# Nanobody substitutions against a HutD family protein

The target is a HutD family protein from Burkholderiaceae, possibly a single domain of it.

Target sequence: MSPTLIRGAALVASPWKNGGGITREVASCAYEWRVSIADIDRDGPFSRFDGIDRLLIVLDGAGMTLGAGVLGEFDVASFPGEAPVTAHLANGPVRVFNLMTYRGAARASVDIVRAPGRRTLAADTVLLLCAQGSVEVQAGPACIALTPLDTLRIDRTNPVEIAIEGDGVLVCTSLDTEADS

Starting nanobody: QVQLQESGGGLVQPGGSLRLSCAASGRTPRNSVMGWFRQAPGKGREFVASISGDGGTTDYTDSVKGRFTISRDNAKNTMYLQMNNLKPEDTATYYCARDDFGSDTYSATFYQHWGQGTQVTVSS

In silico complex, binder last:
């Protein structure tokens, strides 16, 4: 097992075609799941995606209303991709974590962890995204420092214990491929 | 697994026409966006055109608007690029690509599947 560091500074910022924001892909698995970071600059409807489940977390900004829900910093929204939802920004741009999974092809869970702490992680893919502050992650022999938007990716089949130091916040995403989707 | 295979490239005189095809194998998610990118020697891949899963939304880079037309036939799992009034600056390797998640960007980094490329050379 060798963790992969995905530096936030290396992520490619891609403007939306409509000009309402930008997005950066953090990681994906074809046919299964995608994790991205979006900067939303104006109100608007979200695109609809048949057969996809979505999970959003506000990482930075004053927050937004998404459908009936009000989301502040680190609030989580889960909704089916078919749902007709519109974002209304509370005050200025909002940065969000966006997770898409194809229903039946992948299963995901997300945990927001404030350093310091320890976790035992067991999933096909684990993504440890630094959302705030600074975090040092020890996983086996590796010790890796993360700053905001850096992500540590761990692909494995066996549990790993990680130790988390510093004063930051991680968004920990666990992703498993579902059999026979 | 998805495999994309381009065909239809070749050598053509300025003002001529070519039609590129991209045949896809394997699963095709409903949200998939397909696109054409091109790469001249020593340059990065440039967005040319894209088409939504239902064919209802198309986009083109400015230099090809009015000359190129993207289309798809979902029954045949095939995408096409009709290229008319070809110019020497259109000379490039053309790649078809697919984004399984249908992201609303022009960036190549959001496409997971790529063909091997087909050469288009516009020369007198």
């Amino acid at each position: 097992m060798s963790p992969t560091l995905i530096r936030g500074a290396a992520l490619v910022a891609s403007p939306w075609k409509n000009g309402g924001g930008i997005t950066r892909e953090v990681a994906s698995c074809a046919y299964e799941w995608r994790v991205s970071i979006a900067d939303i600059d104006r109100d608007g409807p979200f695109s609809r995606f048949d057969g996809i489940d979505r999970l959003l977390i506000v990482l930075d900004g004053a927050g937004m209303t998404l459908g009936a829900g009000v989301l502040g910093e680190f609030d989580v929204a889960s909704f089916p991709g078919e749902a007709p939802v519109t974002a209304h920004l509370a005050n200025g741009p909002v940065r969000v974590f966006n997770l898409m999974t194809y229903r039946g092809a992948a299963r995901a869970s997300v945990d927001i962890v404030r350093a310091p702490g320890r976790r035992t992680l067991a999933a096909d893919t684990v993504l440890l995204l630094c959302a705030q502050g600074s975090v040092e992650v020890q996983a086996g022999p590796a010790c890796i420092a993360l700053t905001p938007l850096d992500t540590l990716r761990i692909d494995r089949t066996n549990p790993v214990e990680i130790a988390i130091e510093g004063d930051g916040v991680l968004v920990c995403t666990s992703l498993d491929t579902e059999a026979d989707s | 697994q998805v495999q994309l295979q381009e065909s239809g490239g070749g050598l053509v005189q300025p003002g001529g026409s070519l039609r590129l095809s991209c045949a896809a194998s394997g699963r095709t998610p409903r949200n998939s966006v397909m696109g054409w990118f091109r790469q001249a020697p020593g340059k990065g891949r440039e967005f040319v055109a894209s088409i939504s899963g239902d064919g209802g939304t198309t986009d083109y880079t400015d230099s090809v608007k009015g000359r190129f037309t993207i289309s798809r036939d979902n029954a045949k799992n095939t995408m096409y690029l009709q290229m008319n009034n070809l110019k020497p600056e259109d000379t490039a390797t053309y790649y078809c690509a697919r984004d399984d998640f249908g992201s609303d960007t022009y960036s190549a980094t959001f496409y997971q599947h790529w063909g091997q490329g087909t050469q288009v050379t516009v020369s007198s």

Numbering runs sequentially along each chain, without an antibody scheme. All structures and outcomes here come from computation, not experiment.

The nanobody's CDR1 lies against the target's Tyr31, Phe49, Asp50 and Tyr102, while CDR2 reaches target Lys17. CDR3 spans a surface running from Val12 and Ser14 to Arg34 and Met100 of the target. Each design is compared with the parent sequence, meaning the best found so far.

## Design 1: G26A, R30H, D99Y

Problem: How does the nanobody fare with G26A and R30H in CDR1 and D99Y in CDR3?

Solution: It is predicted to bind much worse, with no reliable pose. In the parent, Gly26 has no steady contact and Arg30 only grazes target Asp50, but Asp99 forms a salt bridge with target Arg34. Losing that charge is a plausible, though not isolated, cause.

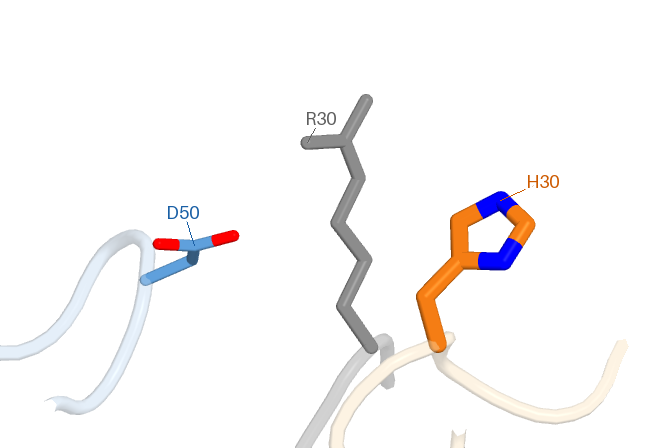
R30H near target Asp50, with the variant laid onto the earlier pose, the old side chain gray, the new one orange and the target blue. The close-ups each come from a single predicted structure, whose polar contacts are dashed; a bond that most other predictions lack is treated as absent in the text.

## Design 2: S50L, D99R

Problem: What follows from S50L in CDR2 with D99R in CDR3?

Solution: Predicted affinity decreases sharply, and the placement becomes uncertain. Leucine cannot make Ser50's side-chain hydrogen bond to target Lys17, and Arg99 would bring a like charge to target Arg34. Either could be responsible.

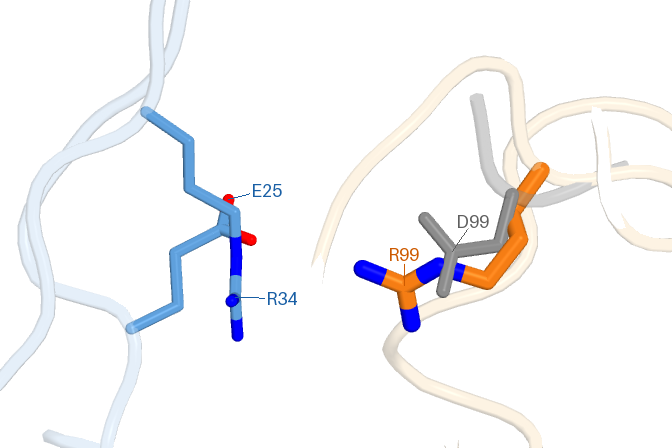
D99R with target Glu25 and Arg34.

## Design 3: D59E, G102L, Y106I

Problem: What happens when D59E in CDR2 joins G102L and Y106I in CDR3?

Solution: The calculation strongly disfavors them and settles on no dependable pose. The parent's Asp59 pairs with target Lys17, Tyr106 packs against that lysine, and Gly102 brushes target Phe49. Reshaping two lysine partners may be costly, as may adding bulk at the glycine.

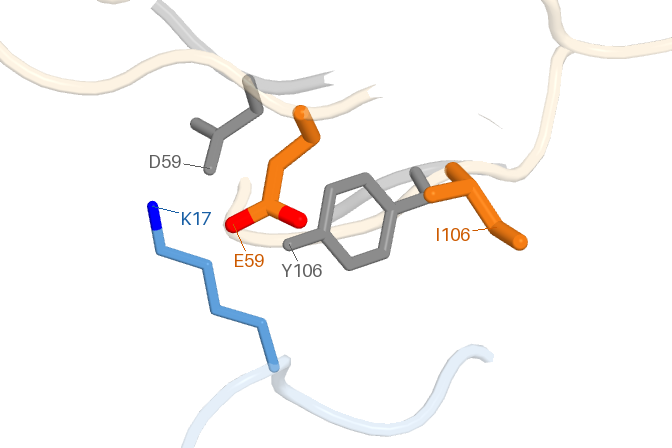
D59E and Y106I around target Lys17.

## Design 4: P29D

Problem: What does P29D alone do in CDR1?

Solution: This design is a poorer predicted binder, and its pose is unresolved. Pro29 rests against the target's Tyr31 and Tyr102. A nonpolar ring that also stiffens the loop probably suits these aromatics better than a charged aspartate.

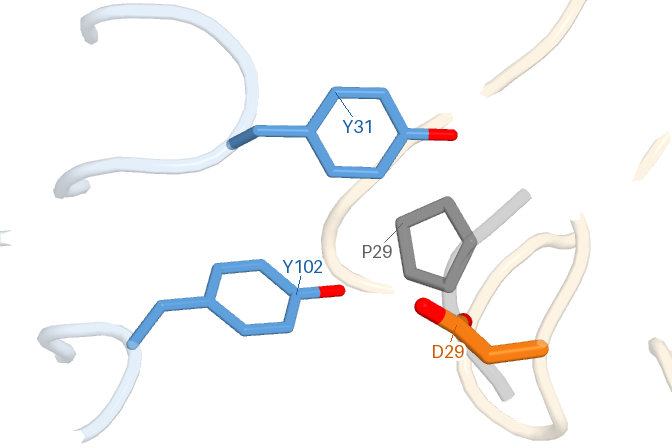
P29D beside target Tyr31 and Tyr102.

## Design 5: D99K, D100S, F110P

Problem: How does CDR3 respond to D99K, D100S and F110P?

Solution: The design is predicted to bind far worse and cannot be placed reliably. Lys99 reverses the charge facing target Arg34. Serine replaces Asp100, which hydrogen-bonds to the backbone of target Tyr31. Proline removes Phe110's broad packing surface and its backbone NH, a possible donor in the parent's hydrogen bond to target Arg34. Their effects cannot be separated.

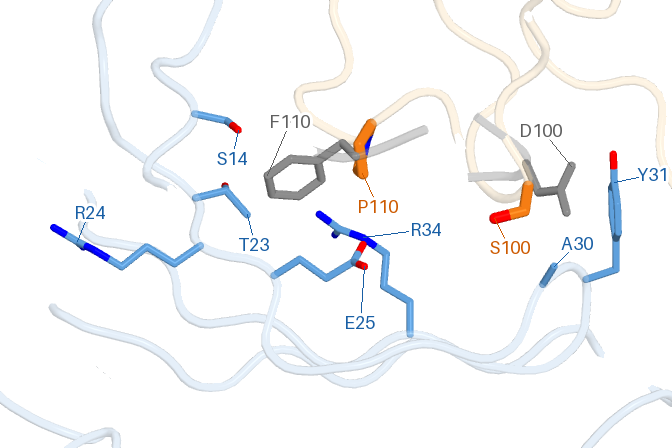
F110P and D100S with target residues including Glu25, Tyr31 and Arg34.

## Design 6: N31S, F110M, Q112H

Problem: What comes of N31S in CDR1 with F110M and Q112H in CDR3?

Solution: Predicted affinity increases greatly, and this becomes the parent sequence. Ser31 retains Asn31's contacts with target Phe49 and Asp50, and now packs against and backbone-bonds to target Tyr102. Met110 covers less than phenylalanine did, touching target Ser14 and Glu25. His112 hydrogen-bonds to that glutamate, which Gln112 only skimmed. The new bond may help, but credit belongs to the set.

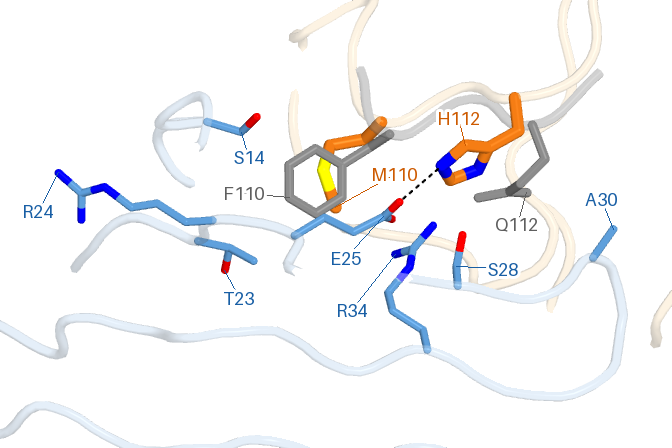
F110M and Q112H with target residues including Ser14, Glu25 and Arg34.

## Design 7: R98L

Problem: What is the effect of R98L at the base of CDR3?

Solution: The calculation favors it, so it is carried forward. Arg98 has no lasting target contact, and Leu98 only just reaches target Tyr31. Elsewhere, binder Asp100 gains a salt bridge to target Arg34 and His112 a hydrogen bond to target Ser28, while CDR1 loses some contacts. The benefit seems indirect, perhaps from removing a positive charge beside the loop's aspartates.

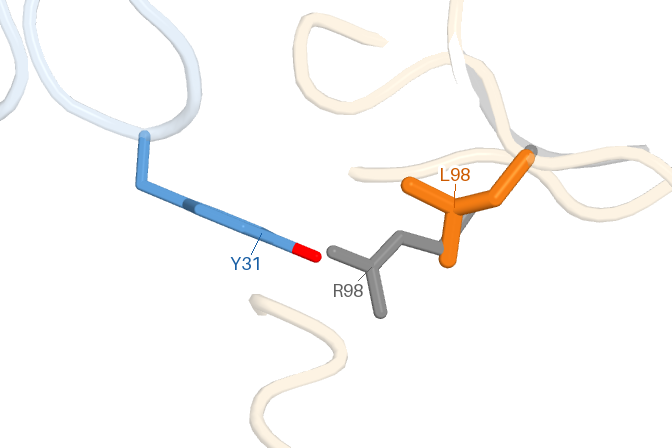
R98L near target Tyr31.

## Design 8: S31R

Problem: How does S31R in CDR1 compare with the parent?

Solution: It is predicted to bind worse. Ser31 touches target Asp50, whereas arginine hydrogen-bonds to that residue's backbone and packs on target Gly51, Ile52 and Tyr102. However, binder Val2 loses contact with target Tyr31, and His112 with target Ser28. Accommodating the long side chain may shift the nanobody.

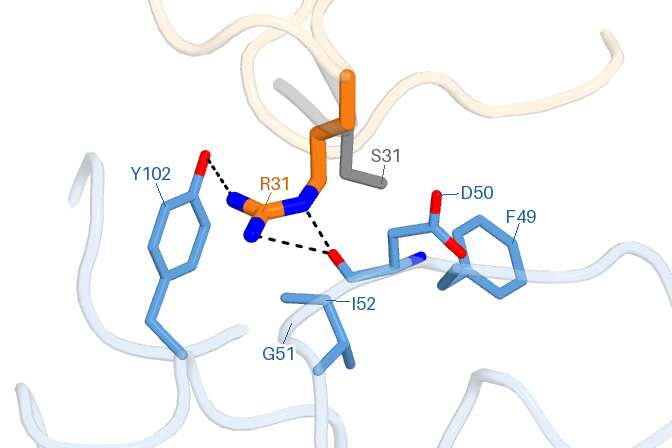
S31R among target Phe49, Asp50, Gly51, Ile52 and Tyr102.

## Design 9: R30G, D59E, S107A

Problem: What results from R30G, D59E and S107A, one in each CDR?

Solution: The result is a much poorer predicted binder. Gly30 gives up the salt bridge Arg30 now makes with target Asp50. Glu59 touches target Lys17 without Asp59's salt bridge, and Ala107 touches target Ser14 without Ser107's hydrogen bond. These polar losses probably add up.

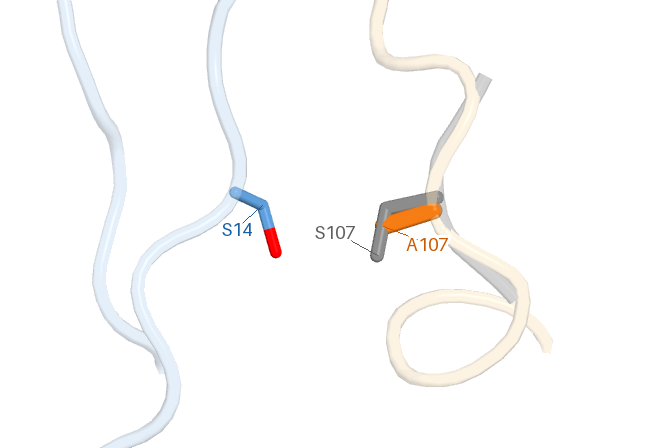
S107A beside target Ser14.

## Design 10: G102L, S103K, T105D

Problem: How do G102L, S103K and T105D fare together in CDR3?

Solution: They are heavily disfavored by the calculation, which yields no trustworthy pose. Leucine may crowd the site near target Phe49. Lysine puts a positive charge where Ser103 hydrogen-bonds to target Arg34, and aspartate cannot readily donate a hydrogen bond as Thr105 may to the backbone of target Pro15.

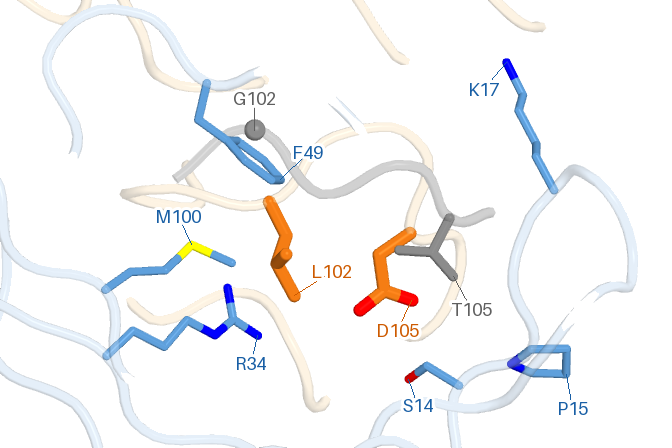
G102L and T105D with target residues including Pro15, Arg34 and Phe49.

## Design 11: G53R, T109A

Problem: What do G53R in CDR2 and T109A in CDR3 do?

Solution: The pair is predicted to bind better and enters the parent sequence. Neither Gly53 nor Arg53 steadily contacts the target. Ala109 keeps Thr109's packing on target Val12 but drops its hydrogen bond to target Ser14. Binder Ser31 gains packing on target Phe49 and Ile52, although the substituted residues' own contacts do not explain the improvement.

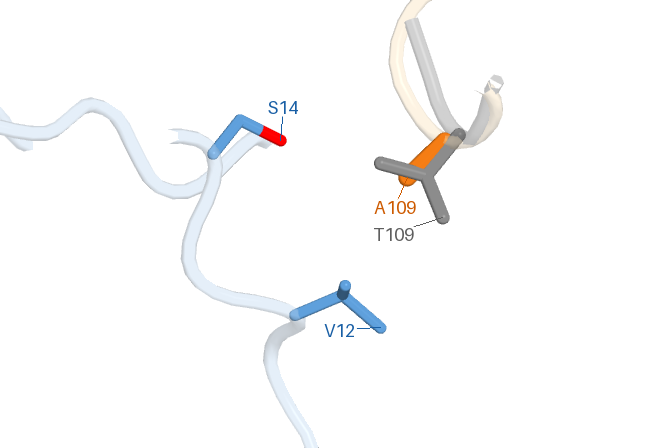
T109A with target Val12 and Ser14.

## Design 12: S31H, F101L, Y106N

Problem: What happens with S31H in CDR1 plus F101L and Y106N in CDR3?

Solution: Predicted affinity decreases substantially. Phe101 packs against the target's Trp33, Arg34, Ile52, Met100 and Tyr102, and leucine no longer reaches Trp33 or Met100. His31 loses serine's contacts with target Asp50 and Ile52, while Asn106 still touches target Lys17. Poorer filling of the hydrophobic patch is one likely contributor.

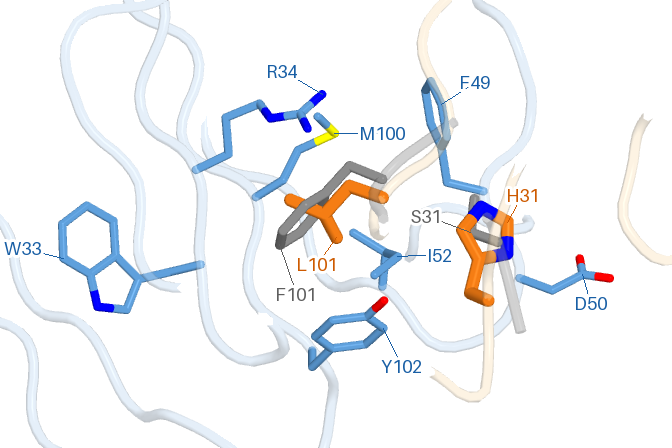
F101L and S31H with target residues including Trp33, Ile52, Met100 and Tyr102.

## Design 13: R27Y, L98I, Y106K

Problem: How does the parent respond to R27Y in CDR1 with L98I and Y106K in CDR3?

Solution: The calculation disfavors this design by a wide margin. Tyr27 packs on target Tyr31 in place of Arg27's backbone hydrogen bond, and Ile98 loses leucine's faint contact there. Lys106 still lies against target Lys17, now pairing like charges. Binder Asp99 and Asp100 both lose their salt bridges to target Arg34, suggesting a disturbed CDR3.

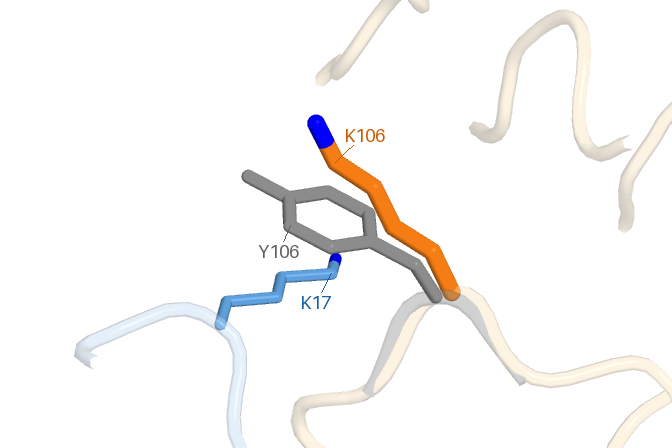
Y106K next to target Lys17.

## Design 14: G102S

Problem: What does G102S alone do in CDR3?

Solution: It makes a far poorer predicted binder. Serine packs on target Phe49, which glycine hardly touches, but binder Ser31 loses that same partner and Arg30 loses its salt bridge to target Asp50. The position may need glycine's small size or backbone freedom, which would also fit both designs containing G102L.

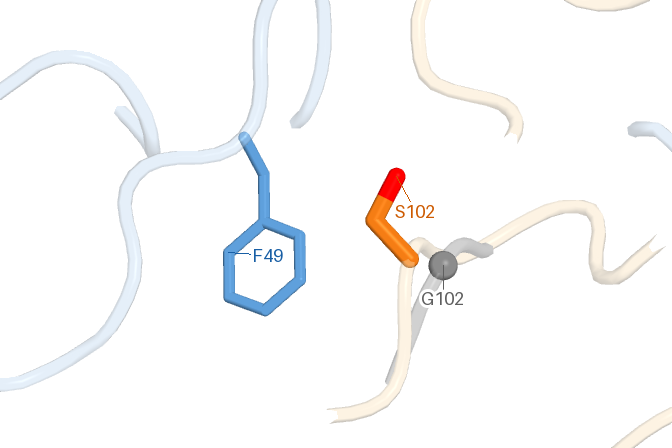
G102S beside target Phe49.

## Design 15: S107Y, H113W

Problem: What follows from S107Y and H113W in CDR3?

Solution: This design is predicted to bind much worse. Tyr107 packs on target Ser14 and Pro15 but forfeits serine's hydrogen bond to Ser14. Trp113 extends histidine's contact with target Tyr31 to Ala30. Binder Arg30 leaves target Asp50 for Tyr102 and Arg103, so the added bulk may displace the interface.

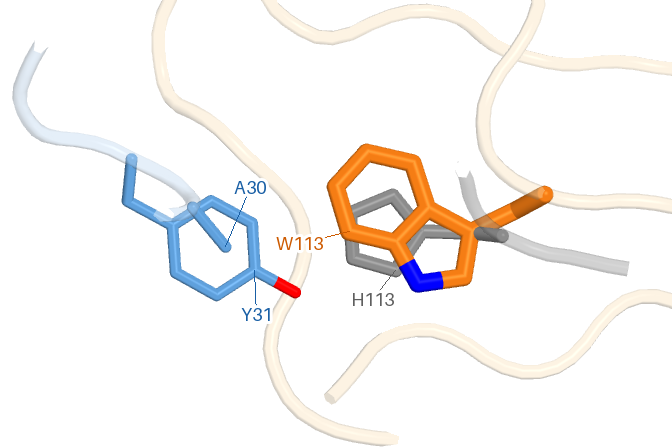
H113W with target Ala30 and Tyr31.

## The best design

Design 11 is the best overall, carrying N31S, G53R, R98L, T109A, F110M and Q112H. It is predicted to bind far better than the start, with a confidently modelled interface.

Final sequence: QVQLQESGGGLVQPGGSLRLSCAASGRTPRSSVMGWFRQAPGKGREFVASISRDGGTTDYTDSVKGRFTISRDNAKNTMYLQMNNLKPEDTATYYCALDDFGSDTYSAAMYHHWGQGTQVTVSS

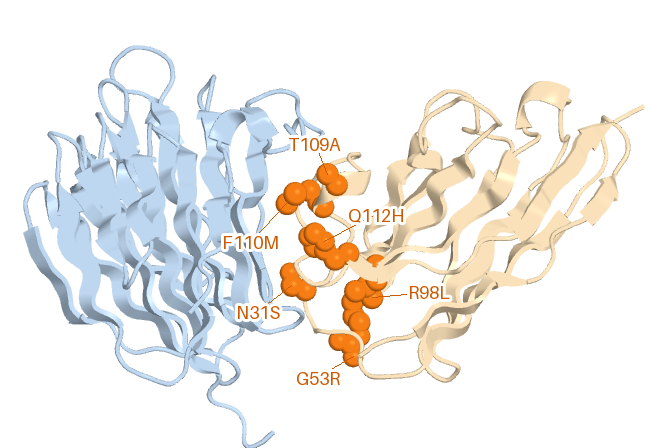
The final complex, with the target pale blue, the binder pale orange and side chains that differ from the start as orange spheres.

## What this target wants

The predictions favor acidic partners for the target's basic residues: binder Asp99 and Asp100 at Arg34, and Asp59 and Asp104 at Lys17. Binder Arg30 complements target Asp50. Aromatic Phe101 fills the patch around target Trp33 and Met100, and Tyr106 rests against target Lys17. Binder Ser103, Ser107 and His112 hydrogen-bond to target Arg34, Ser14 and Glu25 respectively, with Met110 packing against all three. Support for these preferences comes from modelled contacts and combined substitutions.

Single substitutions give firmer guidance on the binder, favoring proline over aspartate at 29, serine over arginine at 31, leucine over arginine at 98 and glycine over serine at 102. The predictions argue against placing positive charge near the target's Arg34 or Lys17, and against enlarging a side chain for extra packing at the expense of existing salt bridges and hydrogen bonds.